The starting design is a nanobody modelled against an Actinomycetes protein of the Asp23 family (cell envelope-related function), which it meets mainly through CDR2, CDR3 and the adjoining framework. Every structure and every effect on binding reported here comes from computation, not experiment.

Target sequence: MNSGNADDLRGAHAERIAEAVLGHPCVVRLDGGEHGTVATYLPGRRVTGVRVDPDGVGTAEVCVVLRLLRPVPELVDEIRAGLREVVGDSPVDVTVADVLTPDEPEEPPRTAGDRGELTE

Starting nanobody: EVQLVESGGGLVQPGRSLTLSCAASGSTLSDLTMGWYRQAPGKQRELVAAIGKVSTIYADSVKGRFTISRDNAKNSIYLQMNSLRPEDTALYYCAREDEDTGVFDYWGQGTQVTVSS

Numbering runs sequentially along each chain and follows no antibody scheme. In CDR2, binder K53, V54 and S55 make backbone-to-backbone hydrogen bonds with target G23, while binder I57 lies against target P25, L69 and R70. Binder T33 and A50 also rest on target P25. Target R67 forms a salt bridge with binder E97 and touches binder T33, F104 and the backbone of binder G102. From the binder framework, L47 meets target L69, D60 pairs with target R70, and W107 covers target P105. Each trial modifies the incumbent, the best design so far.

Trial 1, G52E, is predicted to weaken binding greatly. Binder G52 lies in CDR2 and only grazes target G23 and P25, and with glutamate there the complex has no reliable model. The glycine immediately precedes the backbone that bonds to target G23, so a side chain may obstruct that close approach.

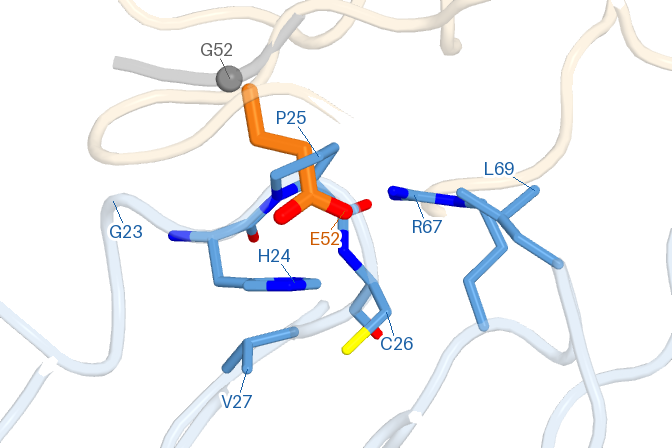
G52E is overlaid on the earlier pose near target G23, H24 and P25, with the old residue in gray, the new side chain in orange and target residues in blue. Dashes in these pictures mark polar contacts in a single prediction; a bond that most other predictions lack is treated as absent in the text.

Trial 2 makes the substitution G52R, which is expected to reduce affinity. Glycine's light contact with target G23 and P25 again gives way to an uncertain pose. The penalty is smaller than with glutamate, but losses with both charges suggest a shortage of room.

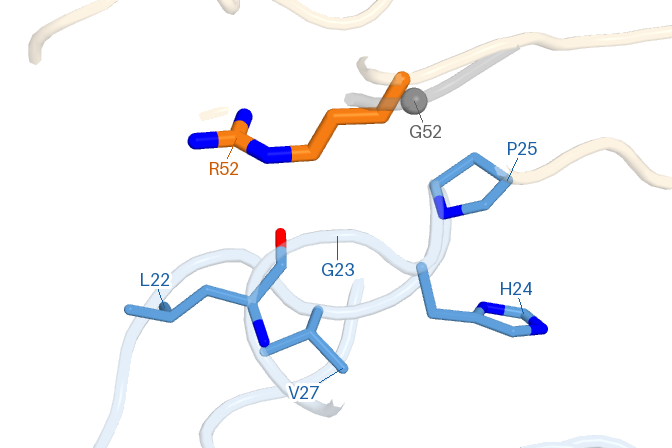
G52R is superimposed on the earlier pose beside target L22, G23, H24 and P25.

In trial 3, G52F+I57M, the predicted effect is strongly negative. The variant cannot be placed with confidence, so it is unknown whether methionine keeps the isoleucine's contacts with target P25, L69 and R70. Crowding by a ring at binder position 52 is plausible, although the two substitutions cannot be separated.

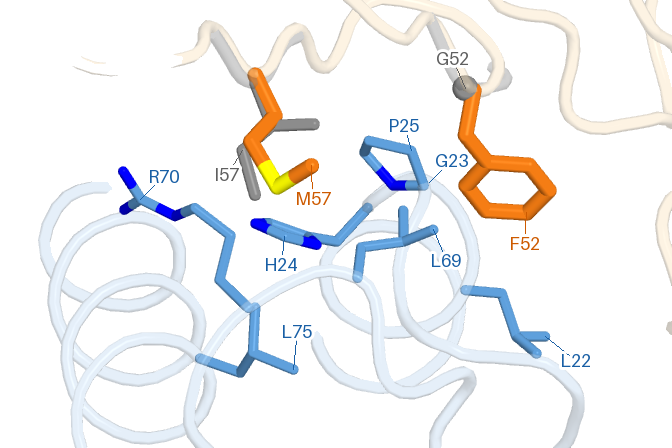
G52F+I57M is laid onto the earlier pose, with target G23, P25, L69 and R70.

Trial 4 combines E97D+V103H in CDR3 and is predicted to weaken binding. In the incumbent, binder E97 pairs with target R67 and binder V103 has no stable partner on the target. The variant yields no dependable pose. A shorter acid may meet the arginine less well, but the histidine could also contribute.

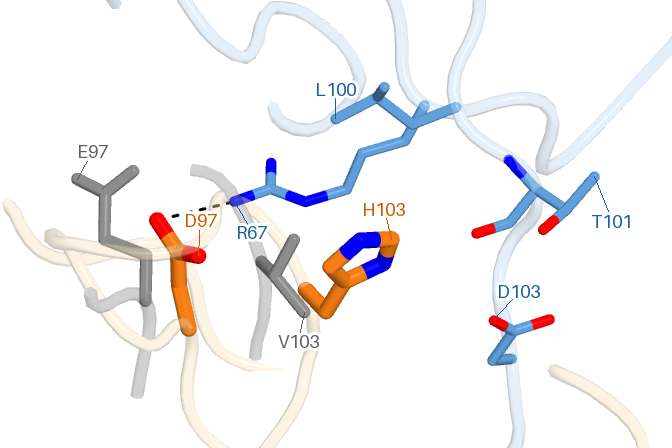
E97D+V103H is shown with target R67, L100, T101 and D103.

Trial 5, V54L, is expected to enhance affinity. Like valine, leucine at this CDR2 position touches target G23 and bonds to it through the backbone, and it also reaches target A20. The longer side chain probably covers more of the helix surface while leaving the backbone pairing intact. V54L is carried forward in the new incumbent.

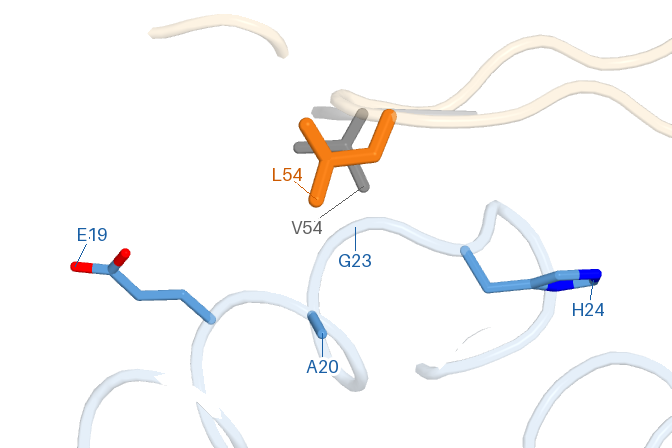
V54L appears beside target E19, A20, G23 and H24.

For I51T+G52I, in trial 6, the predicted effect is negative and large. Binder I51 and G52 both skim target P25, the glycine also brushing target G23, and their replacement leaves the pose unresolved. This fits a lack of space at binder position 52, though the threonine's share is unknown.

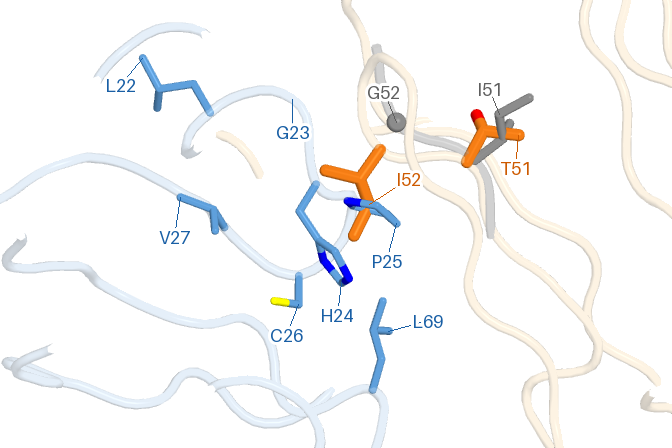
I51T+G52I is overlaid on the earlier pose near target G23, H24, P25 and L69.

Trial 7 introduces F104L in CDR3 and is predicted to weaken binding. Leucine lies against target R67, as phenylalanine does. Elsewhere, binder T33 gains a hydrogen bond to target R67 and binder L54 gains contact with target E19. These contacts do not explain the loss.

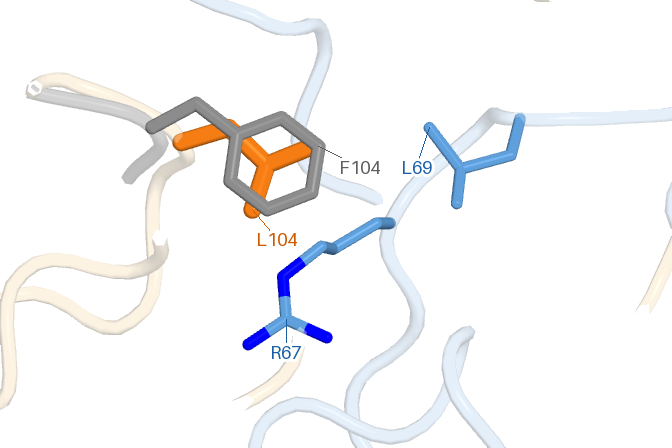
F104L is shown next to target R67 and L69.

In trial 8, I57N+Y106Q is expected to reduce affinity sharply. Binder I57 sits among target P25, L69 and R70, whereas binder Y106 in CDR3 makes no lasting target contact. No trustworthy pose emerges for the variant. A polar amide may suit the proline and leucine surface poorly, although an indirect effect of Y106Q on its loop is also possible.

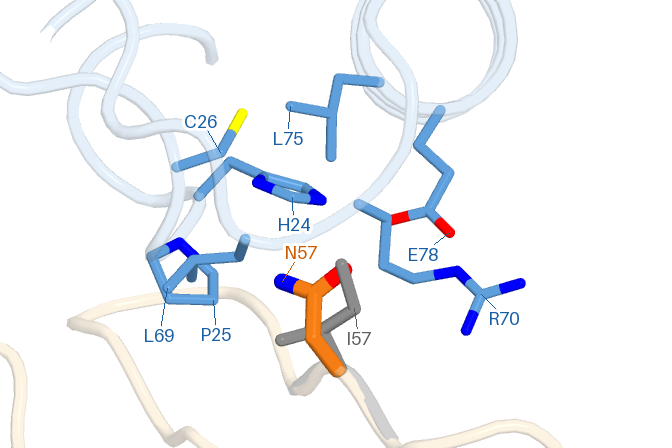
I57N is superimposed on the earlier pose among target H24, P25, L69 and R70.

Trial 9, A59D, is predicted to leave binding essentially unchanged. Alanine at this CDR2 position has only marginal contact with target R70, and aspartate has no persistent contact at all. An acid placed near an arginine thus need not form a salt bridge. The incumbent keeps A59.

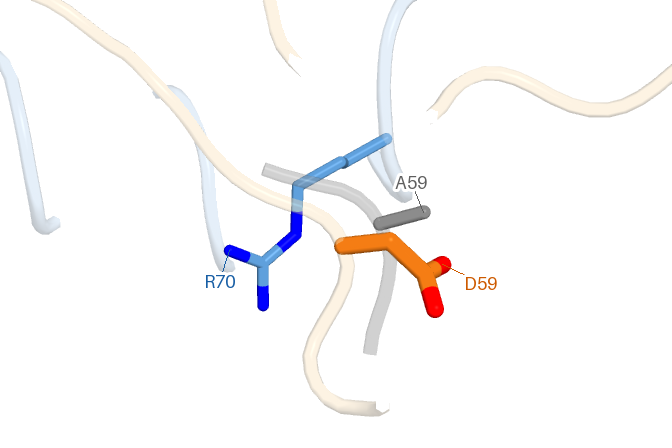
A59D is drawn with target R70.

Trial 10 makes the adjacent CDR2 substitutions I57L+Y58F, and the predicted effect is positive. Binder L57 retains contact with target L69 and R70, gives up target P25, and adds target H24 and E78. Binder F58 keeps the hydrogen bond to target R70, which uses the binder backbone and needs no tyrosine hydroxyl. Farther away, binder L54 meets target E19, and binder V103 and F104 meet target P102.

Leucine branches farther from the backbone than isoleucine and may fit this patch better, but neither substitution is isolated. Both join V54L in the incumbent.

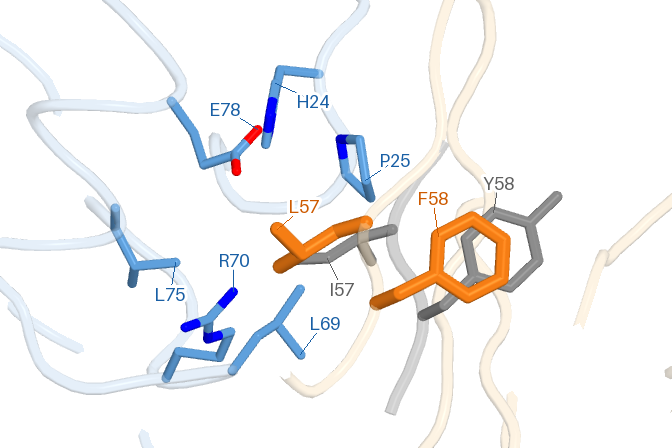
I57L+Y58F is shown with target H24, P25, L69, R70 and E78.

Trial 11, L57V, is predicted to weaken binding severely. Leucine spans target H24, L69, R70 and E78, whereas the valine variant has no well-defined placement. Hydrophobicity alone appears insufficient here, and valine may be too short to bridge these residues.

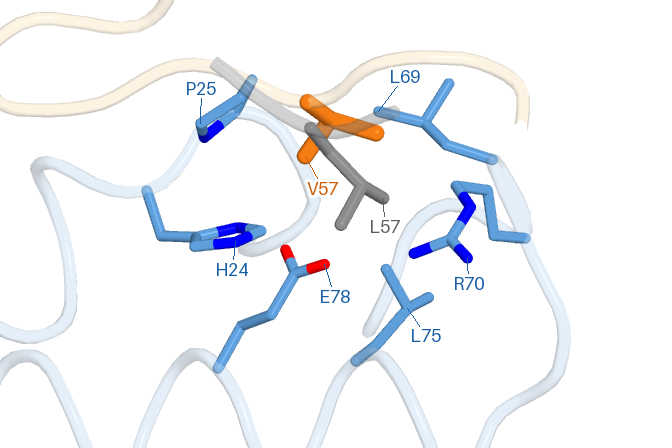
L57V appears among target H24, L69, R70, L75 and E78.

With A50V, trial 12 is expected to reduce affinity by a wide margin. The methyl group of binder A50, in CDR2, rests on target P25, and valine leaves the docking uncertain. Its additional methyl groups may hold the binder away from the proline ring.

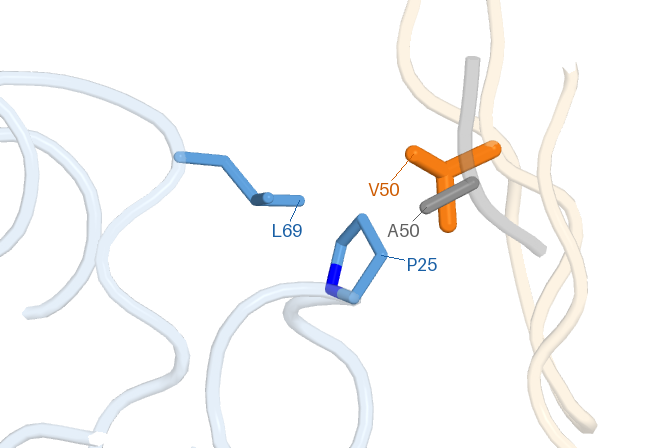
A50V is drawn beside target P25 and L69.

Trial 13 pairs S55D+F104L, with a strongly negative predicted effect. In the incumbent, binder S55 bonds to the backbone of target G23. Binder F104 now contacts target R67, L69 and P102 and shares a backbone hydrogen bond with target D103. The variant gives no reliable pose. F104L was unfavorable alone in an earlier background, and aspartate may add a cost by bringing negative charge toward the target's acidic helices, but the shares cannot be assigned.

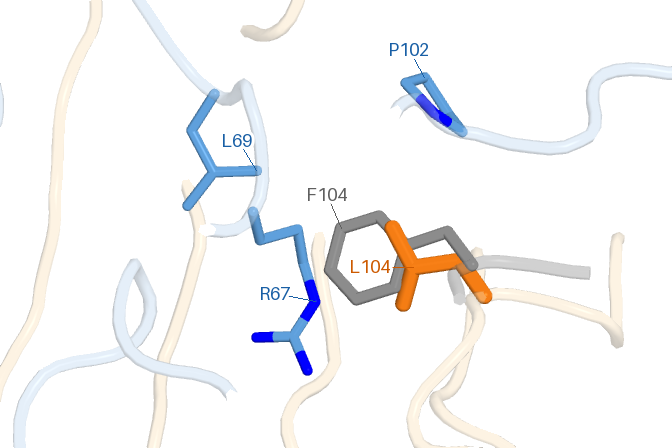
F104L is laid onto the earlier pose with target R67, L69 and P102.

In trial 14, D98G+F104R is predicted to weaken binding greatly. Binder D98 has no consistent target contact, while the ring of binder F104 lies against target R67, L69 and P102. The variant's position is indeterminate. The new arginine may repel target R67, and the glycine may loosen CDR3.

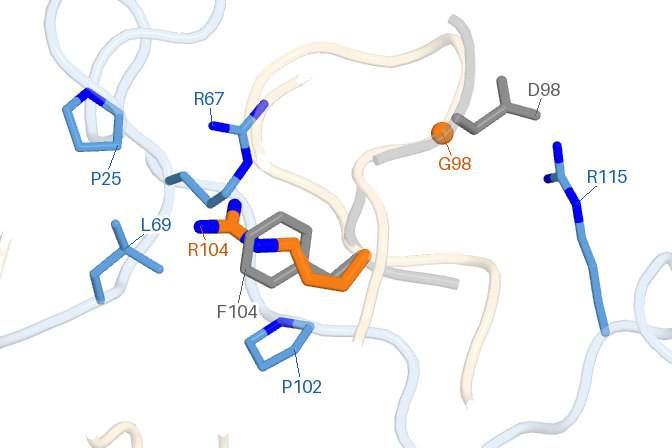
D98G+F104R is overlaid on the earlier pose near target R67, L69, P102 and R115.

Trial 15, F104L+D105A, is expected to enhance affinity. Binder L104 loses the ring's contact with target L69 but keeps target R67 and P102, along with the backbone bond to target D103. Binder D105 presses against the like-charged target D103, which alanine scarcely reaches. In addition, binder T33 gains a hydrogen bond to target R67, binder R45 a salt bridge with target E104, and binder L47 contact with target R70.

Relief of repulsion between the two aspartates is a reasonable explanation, since F104L appears in two earlier losses. D105A is not tested alone, however, so the gain belongs to the pair. Both substitutions enter the incumbent.

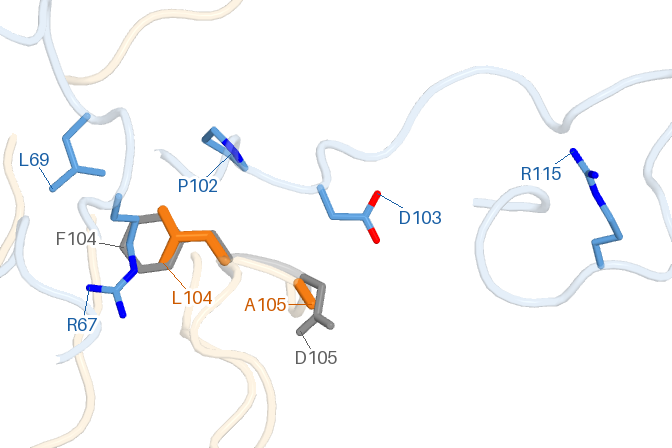
F104L+D105A is shown with target R67, L69, P102 and D103.

For G52D, in trial 16, the predicted effect is strongly negative. Glycine's glancing contact with target G23 and P25 is replaced by an unresolved interface. Even a short side chain is costly, which supports the inference that this site needs glycine's small size or backbone freedom.

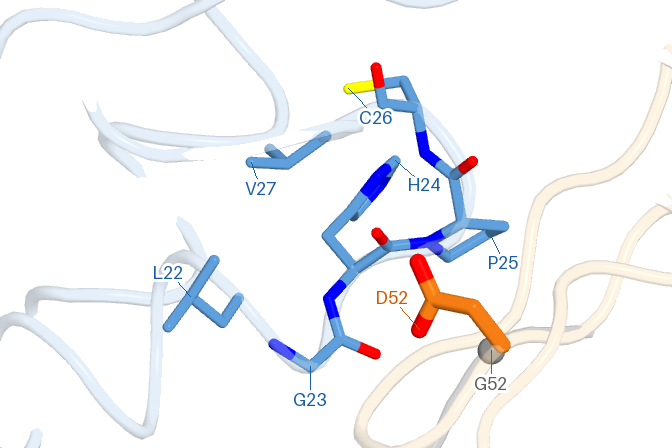
G52D is superimposed on the earlier pose beside target G23, H24 and P25.

Trial 17, K53R+S55R, has a roughly neutral predicted effect. Both CDR2 positions keep their backbone bonds to target G23. Binder R53 adds a salt bridge with target E19 and a hydrogen bond to its backbone. Binder R55 lies against target G23 and H24, bonds to the backbone of target G82 and pairs with target E85. Meanwhile, the salt bridge from binder R45 to target E104 disappears. That loss, with the cost of ordering and desolvating two arginines, may offset the additions. Neither substitution is retained.

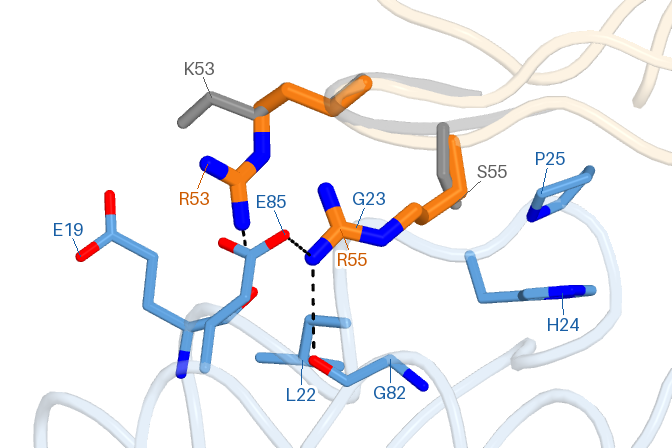
K53R+S55R appears with target E19, G23, H24, G82 and E85.

Trial 18 tests E97D alone, which is predicted to weaken binding greatly. Aspartate still touches target R67 and forms the salt bridge. Binder L104, however, loses contact with that arginine, while binder T33 gains a hydrogen bond to the backbone of target P25. The shorter acid may draw the arginine into a poorer position, although these modest contact changes explain the size of the loss only in part. The incumbent keeps E97.

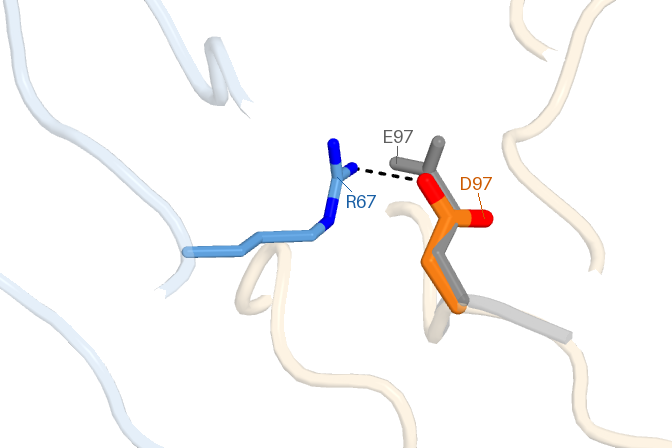
E97D is drawn with target R67.

The best design overall is the incumbent from trial 15, which carries V54L+I57L+Y58F+F104L+D105A. Its interface is modelled with confidence, and it is predicted to bind far more strongly than the starting nanobody.

Final sequence: EVQLVESGGGLVQPGRSLTLSCAASGSTLSDLTMGWYRQAPGKQRELVAAIGKLSTLFADSVKGRFTISRDNAKNSIYLQMNSLRPEDTALYYCAREDEDTGVLAYWGQGTQVTVSS

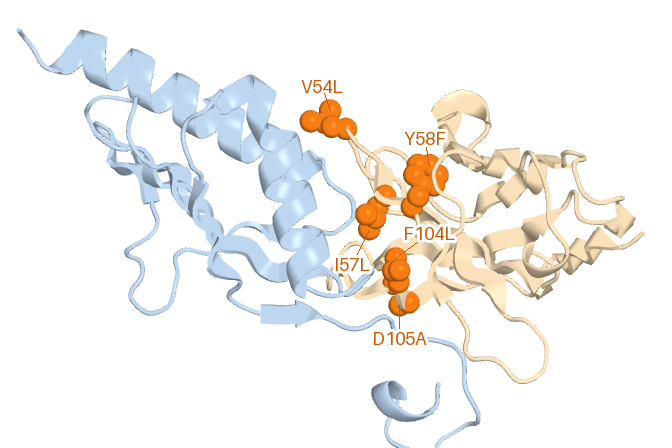
The whole final complex is shown with the target in pale blue, the binder in pale orange and the side chains that differ from the start as orange spheres.

Against this target, the predictions favor a binder whose CDR2 backbone, at positions 53 to 55, bonds to target G23, with A50 and G52 small enough to sit close to target P25. They favor leucine at binder position 54, against the helix bearing target E19 and A20. They also favor leucine at binder position 57, tested together with F58, spanning target H24, L69, R70 and E78. Target R67 is best served by the full length of binder E97, supported by binder T33 and a hydrophobic residue at binder position 104. Leucine there is favored only alongside A105, which removes an acid facing target D103. Binder R45, L47, D60 and W107 complete the modelled interface from the framework, though none is varied.

The predictions disfavor any tested side chain at binder position 52, the bulkier valine at 50, and shortening at 57 or 97. With less certainty, because the substitutions come in pairs, they also disfavor an acid at binder position 55, a polar residue at 57 and arginine at 104. Extra charges at binder position 59, or at 53 and 55 together, bring no predicted gain, even where new salt bridges form.